Designing a minibinder against a WXG100 family type VII secretion target from Lactobacillales

The target sequence is: MSKIEINGSELTSAIETATSMQKAIKDSLSKADKLQAKLKDCKWRGEAKQSFVAYFDLIHQYHQDFEKALNKQKKALKFLDEAIPDFDSLPAPTKVRNL

The starting binder sequence is: LTLKQLKKNAKFTKKMQKKFNKLIKKAEKLAKIVEEAEEEAEEEEEEEEEEEEEEEEEVEEELEGWIASLKKAKKAHKKFLKALKKIL

The predicted pose of the binder on its target:
């Protein structure tokens, strides 16, 4: 059991993809917020609209919860990344004691 | 310690990928609801139907934009899950 380590470059790549995913989720939630505002202020009426709004409100809340959960996951990865770089930044002679 | 947190994170992310698929499918169902409403309005010929039809079309356009953005976000989420699996 001599070489099981978290690869710093793979962690950095994961944080980069989490950042891209967070932006994409935020952009899509912004569009859902726009649609919600439109539904409150539009002249569309009737049972079809009422059904649409009922489904949309549930889906919209699910989308908000999904974004919140993903923000927590990115935060956990960033915390781990902050703990690891101190070891990676040490000069090679300082790391000799690990051999 | 931190490896356990990464494994929990990856399990949760995989679960959320399935929920993302469900989110997109439900949003696509909303498109059918508004499409059917537009077809019914055309058949009834009511006095105020022009304004209502325009508003329904605006809703449909915004909904399509939202669905497209969800599909983009799903692709980004899949890349994130793939990156997490690489660490583990």
């Amino acid at each position: 059991m001599s070489k099981i380590e978290i690869n710093g470059s793979e962690l950095t790549s994961a944080i980069e993809t989490a950042t891209s995913m967070q932006k994409a989720i935020k952009d899509s939630l912004s569009k859902a917020d726009k649609l919600q505002a439109k539904l409150k202020d539009c002249k569309w009426r009737g049972e079809a609209k009422q059904s649409f709004v009922a489904y949309f409100d549930l889906i919209h809340q699910y989308h908000q919860d999904f974004e919140k959960a993903l923000n927590k996951q990115k935060k956990a990865l960033k915390f781990l990344d902050e703990a690891i770089p101190d070891f990676d930044s040490l000069p090679a002679p300082t790391k000799v004691r690990n051999l | 310690l931190t490896l356990k947190q990464l494994k929990k994170n990856a399990k949760f992310t995989k679960k959320m990928q399935k929920k993302f698929n469900k989110l997109i499918k439900k949003a696509e169902k909303l498109a059918k609801i508004v499409e059917e409403a537009e077809e019914e309005a055309e058949e009834e010929e009511e006095e105020e139907e022009e304004e209502e039809e325009e508003e329904e079309e605006e809703v449909e356009e915004e909904l399509e934009g939202w669905i497209a953005s969800l599909k983009k976000a799903k692709k980004a989420h899949k890349k994130f899950l793939k990156a997490l699996k690489k660490i583990l």

Every structure here is modelled, and every effect on binding comes from computation rather than experiment.

Does F12V, in the binder's first helix, favour binding or disfavour it? Neither, it seems: predicted binding is about that of the starting design. F12 lies against target A69 and Q73, while the smaller valine reaches only Q73, so the ring appears dispensable. The template, meaning the best design so far and the basis of each mutant, stays unchanged.

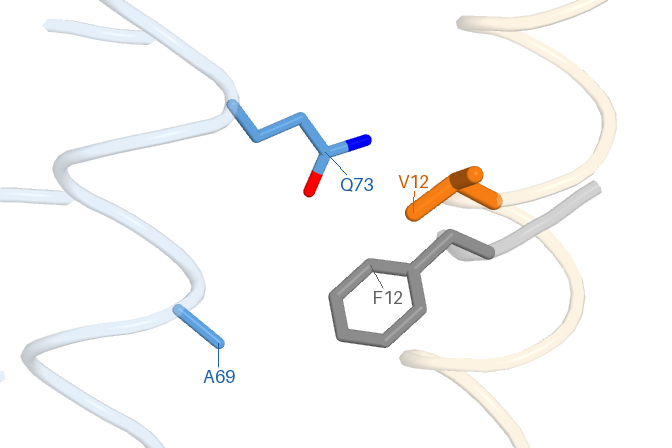
F12V beside target A69 and Q73, with the old side chain in gray, the new one in orange and target residues in blue. The close-ups each come from a single predicted structure, whose polar contacts are dashed; the discussion ignores those that don't recur across predictions.

Does F20L, further along that helix, leave the target bound more firmly than the template does? Yes, more firmly, the model predicts. Phenylalanine touches target I25 and F66, and leucine keeps only F66. Across on the second helix, binder S69 gains a hydrogen bond to target S28 and binder A73 meets target M21. A smaller hydrophobic side chain may let the helices settle more comfortably. This mutant becomes the template.

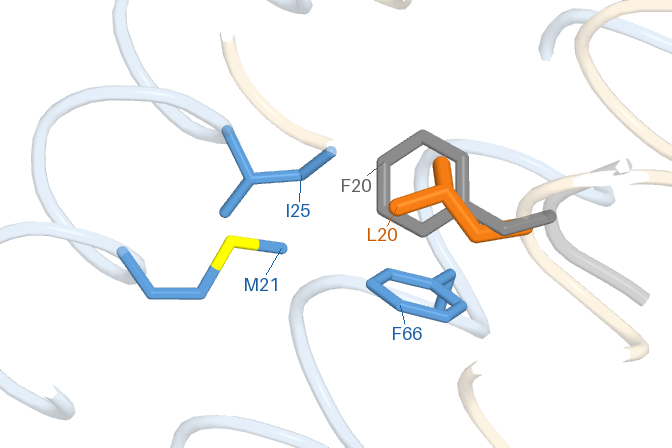
F20L with target M21, I25 and F66.

Do K19P and L23E together damage binding? They do; predicted binding suffers badly. Binder K19 touches target Y62 and F66 and makes a backbone hydrogen bond to Y62, whereas proline retains only a touch on Y62. E23 keeps leucine's contacts with target Y62 and H63, adding I59 and a hydrogen bond to H63. Proline tends to disrupt helices, and glutamate brings charge into a largely hydrophobic patch, so either could be responsible. Both are dropped.

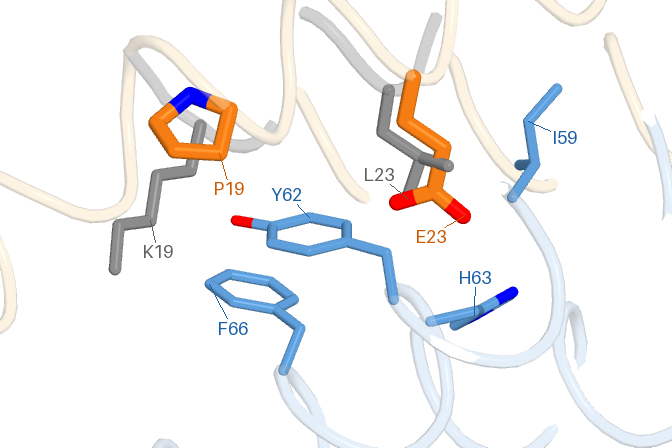
K19P and L23E with target I59, Y62, H63 and F66.

With E52P and F80V in the binder's second helix, is binding tightened or loosened? Seemingly neither, in the prediction. E52 only grazes target K43, W44 and R45, and proline makes no lasting contact. V80 holds target T17 and A18 as phenylalanine does, but exchanges L77 for M21. A smaller hydrophobic residue appears adequate there, though neither change is kept.

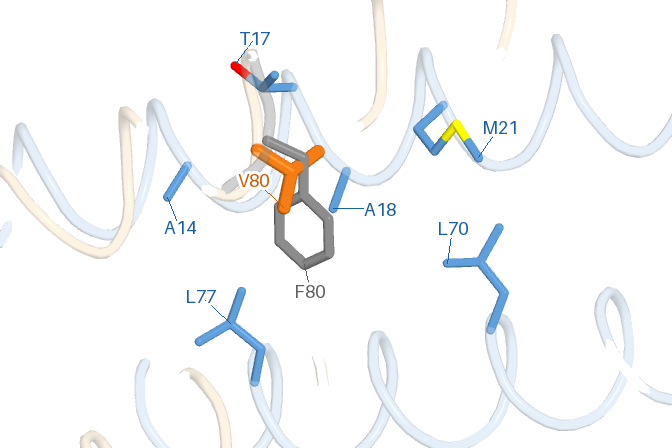
F80V with target A14, T17, A18, M21, L70 and L77.

Do N9E and K26L, both in the first helix, favour binding or disfavour it? They favour it, by the model's estimate. E9 keeps asparagine's backbone hydrogen bond to target Q73, adds a side-chain bond to it and reaches target L77. L26 rests against target I59 as lysine does, but offers that nonpolar neighbour an uncharged surface. Either could explain the gain, and both join the template.

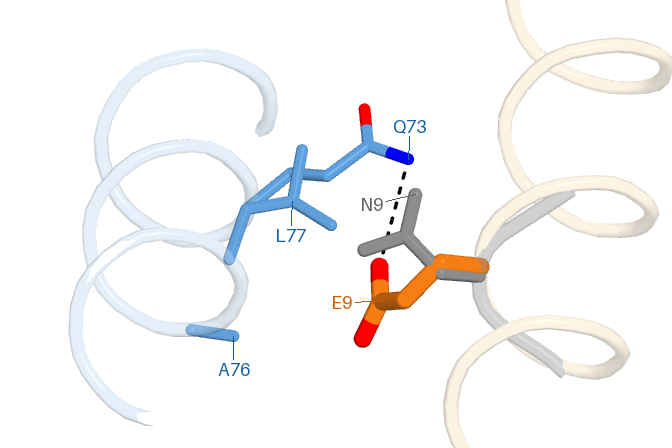
N9E with target Q73, A76 and L77.

Do V34W and K86R give a firmer hold than the template has? No, the predicted hold is just as firm. In the first helix, W34 keeps valine's contacts with target W44 and F52 and adds K49. Binder E56 gains a salt bridge to target K49, but binder E51 loses one to target K43, perhaps cancelling the benefit. Near the binder's end, R86 only brushes target E10, as lysine does. The template stands.

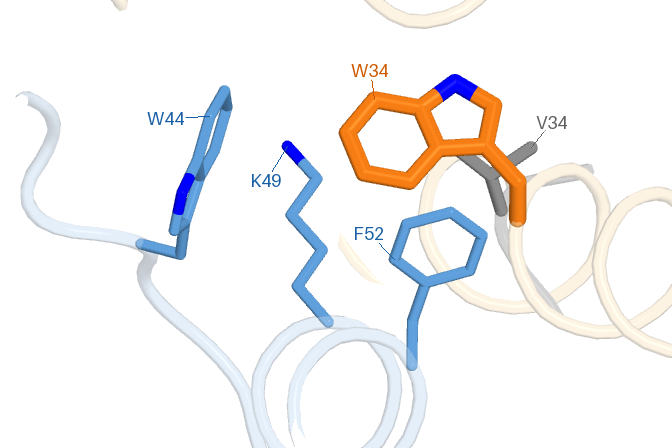
V34W with target W44, K49 and F52.

Is binding harmed by Q5M and L26I in the first helix? It is; the computed loss is large. M5 touches target L80 and I26 touches target I59, just like their predecessors, so these contacts do not explain it. Nearby, binder K19 loses its backbone hydrogen bond to target Y62 and its contact with F66. Isoleucine branches close to the backbone and might shift the helix, but its effect cannot be separated from methionine's. Neither is retained.

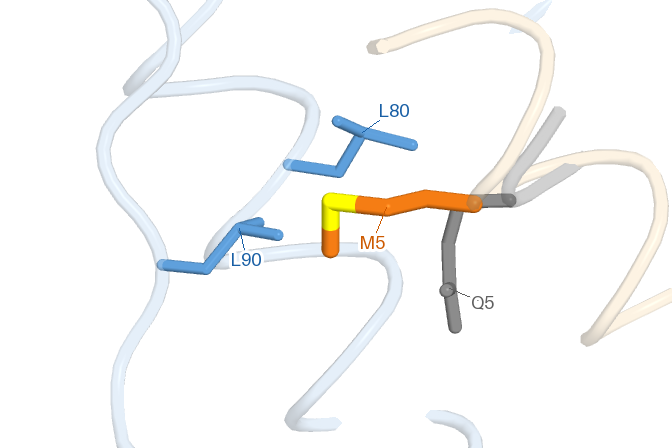
Q5M with target L80 and L90.

With E56I in the second helix, does binding tighten or loosen? It tightens, by the look of the model. Glutamate touches target W44, a loop residue, and forms a hydrogen bond with it. Isoleucine gives up the bond but keeps the contact. The likely lesson is that a nonpolar surface against this large aromatic ring is worth more than a hydrogen bond from a charged group. E56I enters the template.

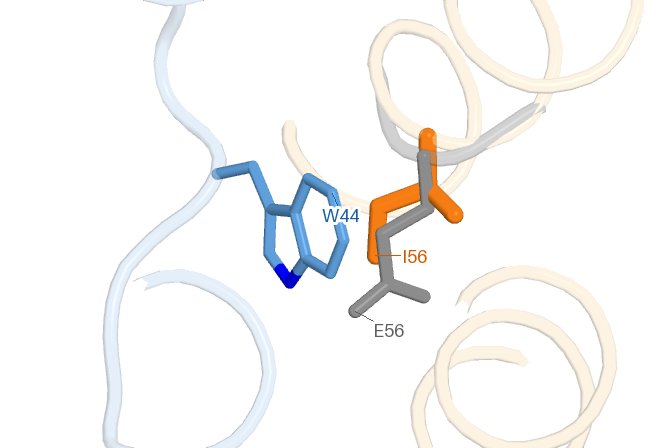
E56I with target W44.

Does E46D, in the loop joining the binder's helices, help binding or hinder it? Neither, the prediction suggests. Glutamate and aspartate both lack a stable contact with the target, and shortening the side chain preserves its charge, so little effect is to be expected. The template keeps E46.

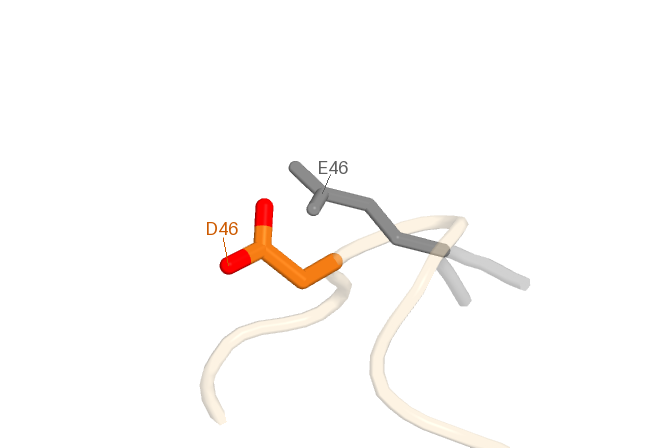
E46D, with no target residue near enough to be drawn.

Is the target held more firmly with E62L in the second helix? No, about as firmly, according to the model. Glutamate lies against target K34 and K38, while leucine touches L35 and K38. The new hydrophobic contact may simply offset the loss of a negative charge near the lysines. The change is set aside.

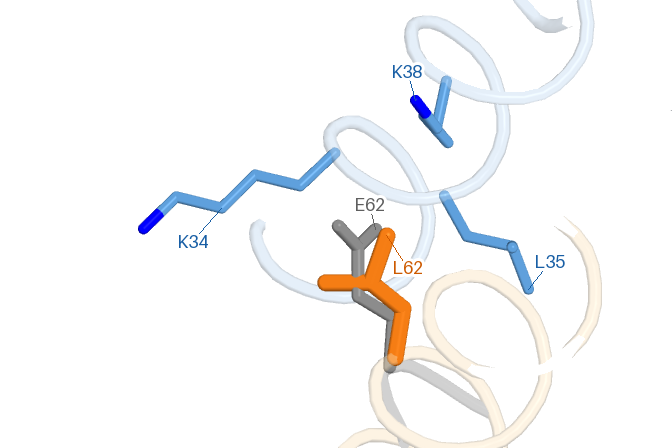
E62L with target K34, L35 and K38.

Does S69A, also in the second helix, damage binding? It doesn't; predicted binding is stable. Alanine loses serine's hydrogen bond to target S28 but still sits against S28 and K31, and binder L70 draws closer to target S28 and H63. That bond therefore looks optional, and is unlikely to be the whole reason F20L helps. S69 stays.

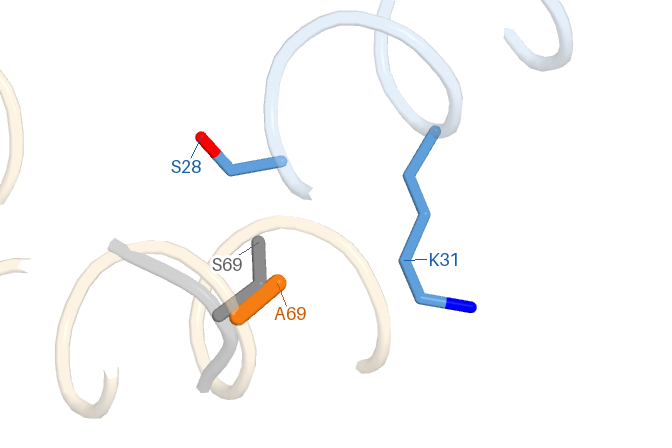
S69A with target S28 and K31.

With A37F in the first helix and L84M in the second, is binding tighter or looser? Apparently neither, as modelled. F37 keeps alanine's contact with target W44 and adds A48, but binder V34 loses target W44 and binder I33 loses target F52. The ring may gain contact at its neighbours' expense. M84 meets target L77 as leucine does. Neither change is carried forward.

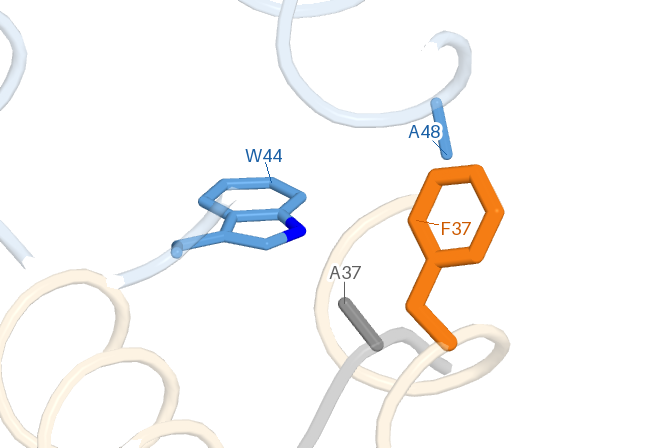
A37F with target W44 and A48.

Do A37V and L70F favour binding or disfavour it? They disfavour it strongly, the model predicts. V37 touches target W44 as alanine does. In the second helix, L70 only skims target I25, S28 and H63, whereas phenylalanine presses against I25 and H63. Meanwhile, binder K19 loses its backbone hydrogen bond to target Y62 and its contact with F66, and binder L23 loses target H63. Since position 37 tolerates a larger residue in the previous mutant, crowding at 70 is the likelier cause. Both changes are discarded.

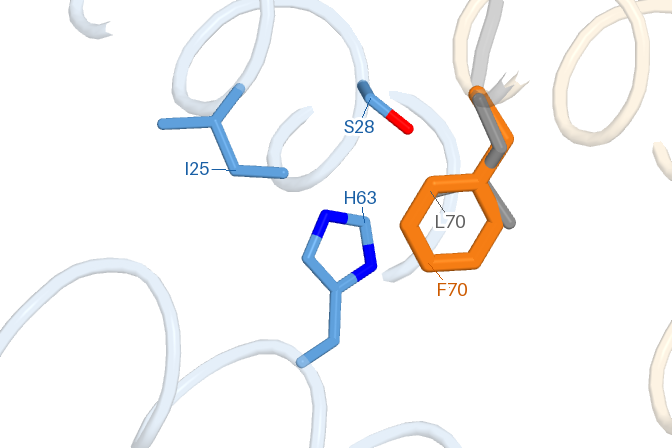
L70F with target I25, S28 and H63.

Does L70Y alone leave the target bound more firmly than the template does? No, far less firmly, in the prediction. In place of leucine's light contacts, tyrosine lies against target I59 and H63 and forms a hydrogen bond with H63. Yet binder K19 and L23 lose the same contacts as in the phenylalanine mutant. This supports the inference that a ring at 70 crowds the space around target H63 and displaces the binder's first helix. L70 remains.

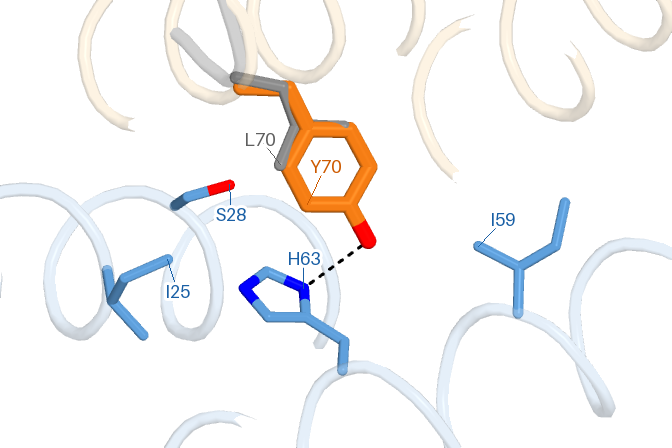
L70Y with target I25, S28, I59 and H63.

Does W66M, in the second helix, impair binding? It does; predicted binding falls sharply. Tryptophan spans target K31, A32, F56, I59 and H63, with a hydrogen bond to H63. Methionine keeps K31, A32 and H63 and adds S28, but loses F56, I59 and the bond. Binder S69 also loses its bond to target S28. The broad ring probably fills a pocket that a slender side chain cannot, and the template keeps it.

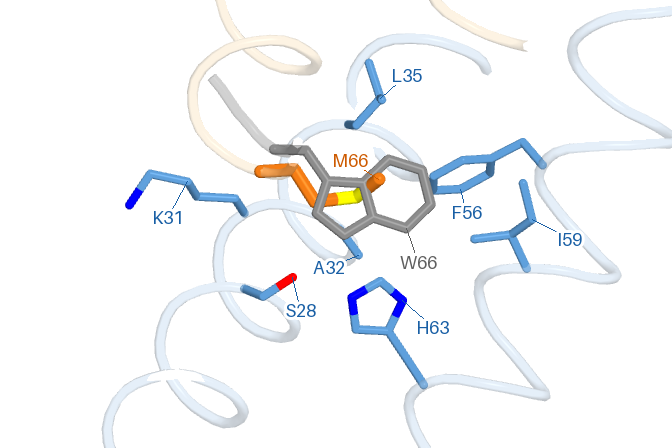
W66M with target S28, K31, A32, L35, F56, I59 and H63.

With L3I and I87V, at opposite ends of the binder, is binding tightened or loosened? Seemingly neither, by computation. I3 rests against target I6, which leucine scarcely reaches, and V87 preserves isoleucine's contacts with target E10 and L11. These modest hydrophobic swaps seem to leave the fit much as it is, and they are not adopted.

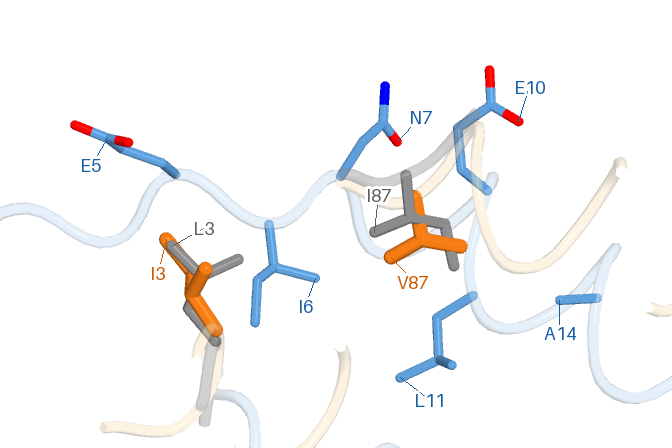
L3I and I87V with target E5, I6, N7, E10, L11 and A14.

Is I33M, in the first helix, good or bad for binding? Neither, as far as the model can tell. Isoleucine touches target F52, and the longer methionine extends to S51 and Y55 as well. Its flexibility may cost as much as the extra contact provides. The template retains I33.

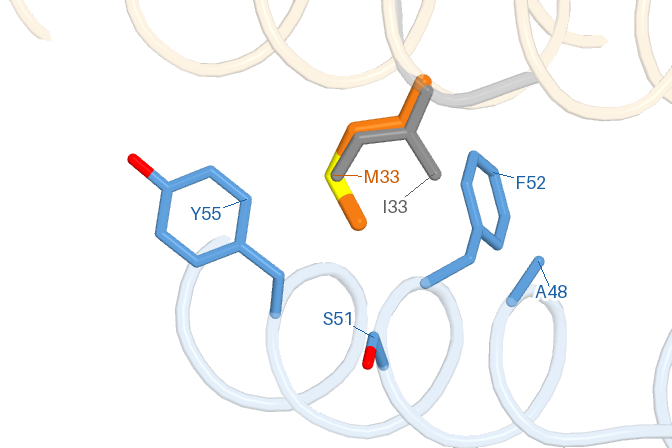
I33M with target A48, S51, F52 and Y55.

Does I87V by itself hold the target more firmly than the template does? No, the expected grip is about the same. Valine again keeps target E10 and L11, and binder A83 gains a contact with target T17. The extra carbon of isoleucine appears to matter little, and the template is unchanged.

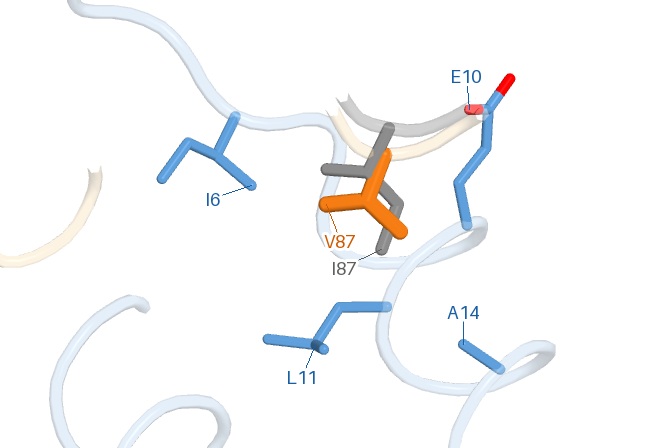
I87V with target I6, E10, L11 and A14.

The best design overall carries N9E, F20L, K26L and E56I. Its modelled interface is confident, and it is predicted to bind far better than the starting design.

Its sequence is: LTLKQLKKEAKFTKKMQKKLNKLIKLAEKLAKIVEEAEEEAEEEEEEEEEEEEEEIEEVEEELEGWIASLKKAKKAHKKFLKALKKIL

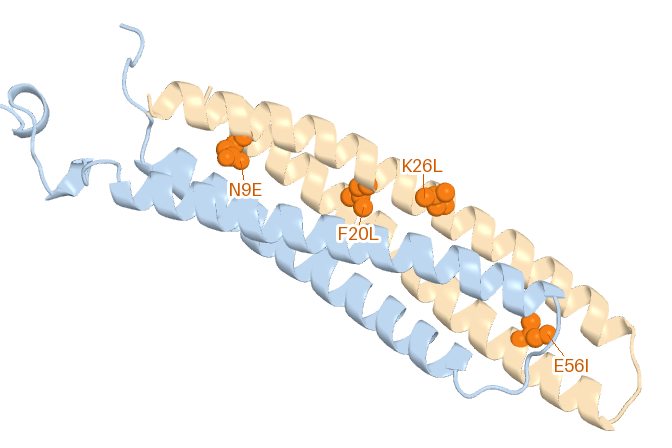
The whole final complex, with the target in pale blue, the binder in pale orange and side chains that differ from the start as orange spheres.

What does this target want from a binder? The predictions favour two helices presenting a long, mostly hydrophobic face. The clearest anchor is tryptophan at binder position 66, reaching target F56 and I59 and forming a hydrogen bond with H63. Around it, they favour leucine at binder positions 20, 23, 26 and 70, facing target F66, Y62, I59 and H63, and an undisturbed K19 beside target Y62. Binder L30, V59 and L63 cover target F52 and its neighbours in the model, though none is tested by a change.

Beside target W44, the predictions favour isoleucine over glutamate at binder position 56. Polar side chains have their place towards the edges: binder E9, which arrives together with L26, and T13 bond to target Q73, while binder E51, E55 and E58 form salt bridges with target K43 and K38. Binder positions 12, 33, 34, 80 and 87 accept other hydrophobic residues with little predicted effect.

The predictions warn against aromatic rings at binder position 70, against replacing W66 with a slimmer residue, and against the pairs K19P with L23E and Q5M with L26I. Most of these large losses also break the backbone hydrogen bond between binder K19 and target Y62. Extra bulk or a new hydrogen bond appears to offer little when it unsettles that central fit.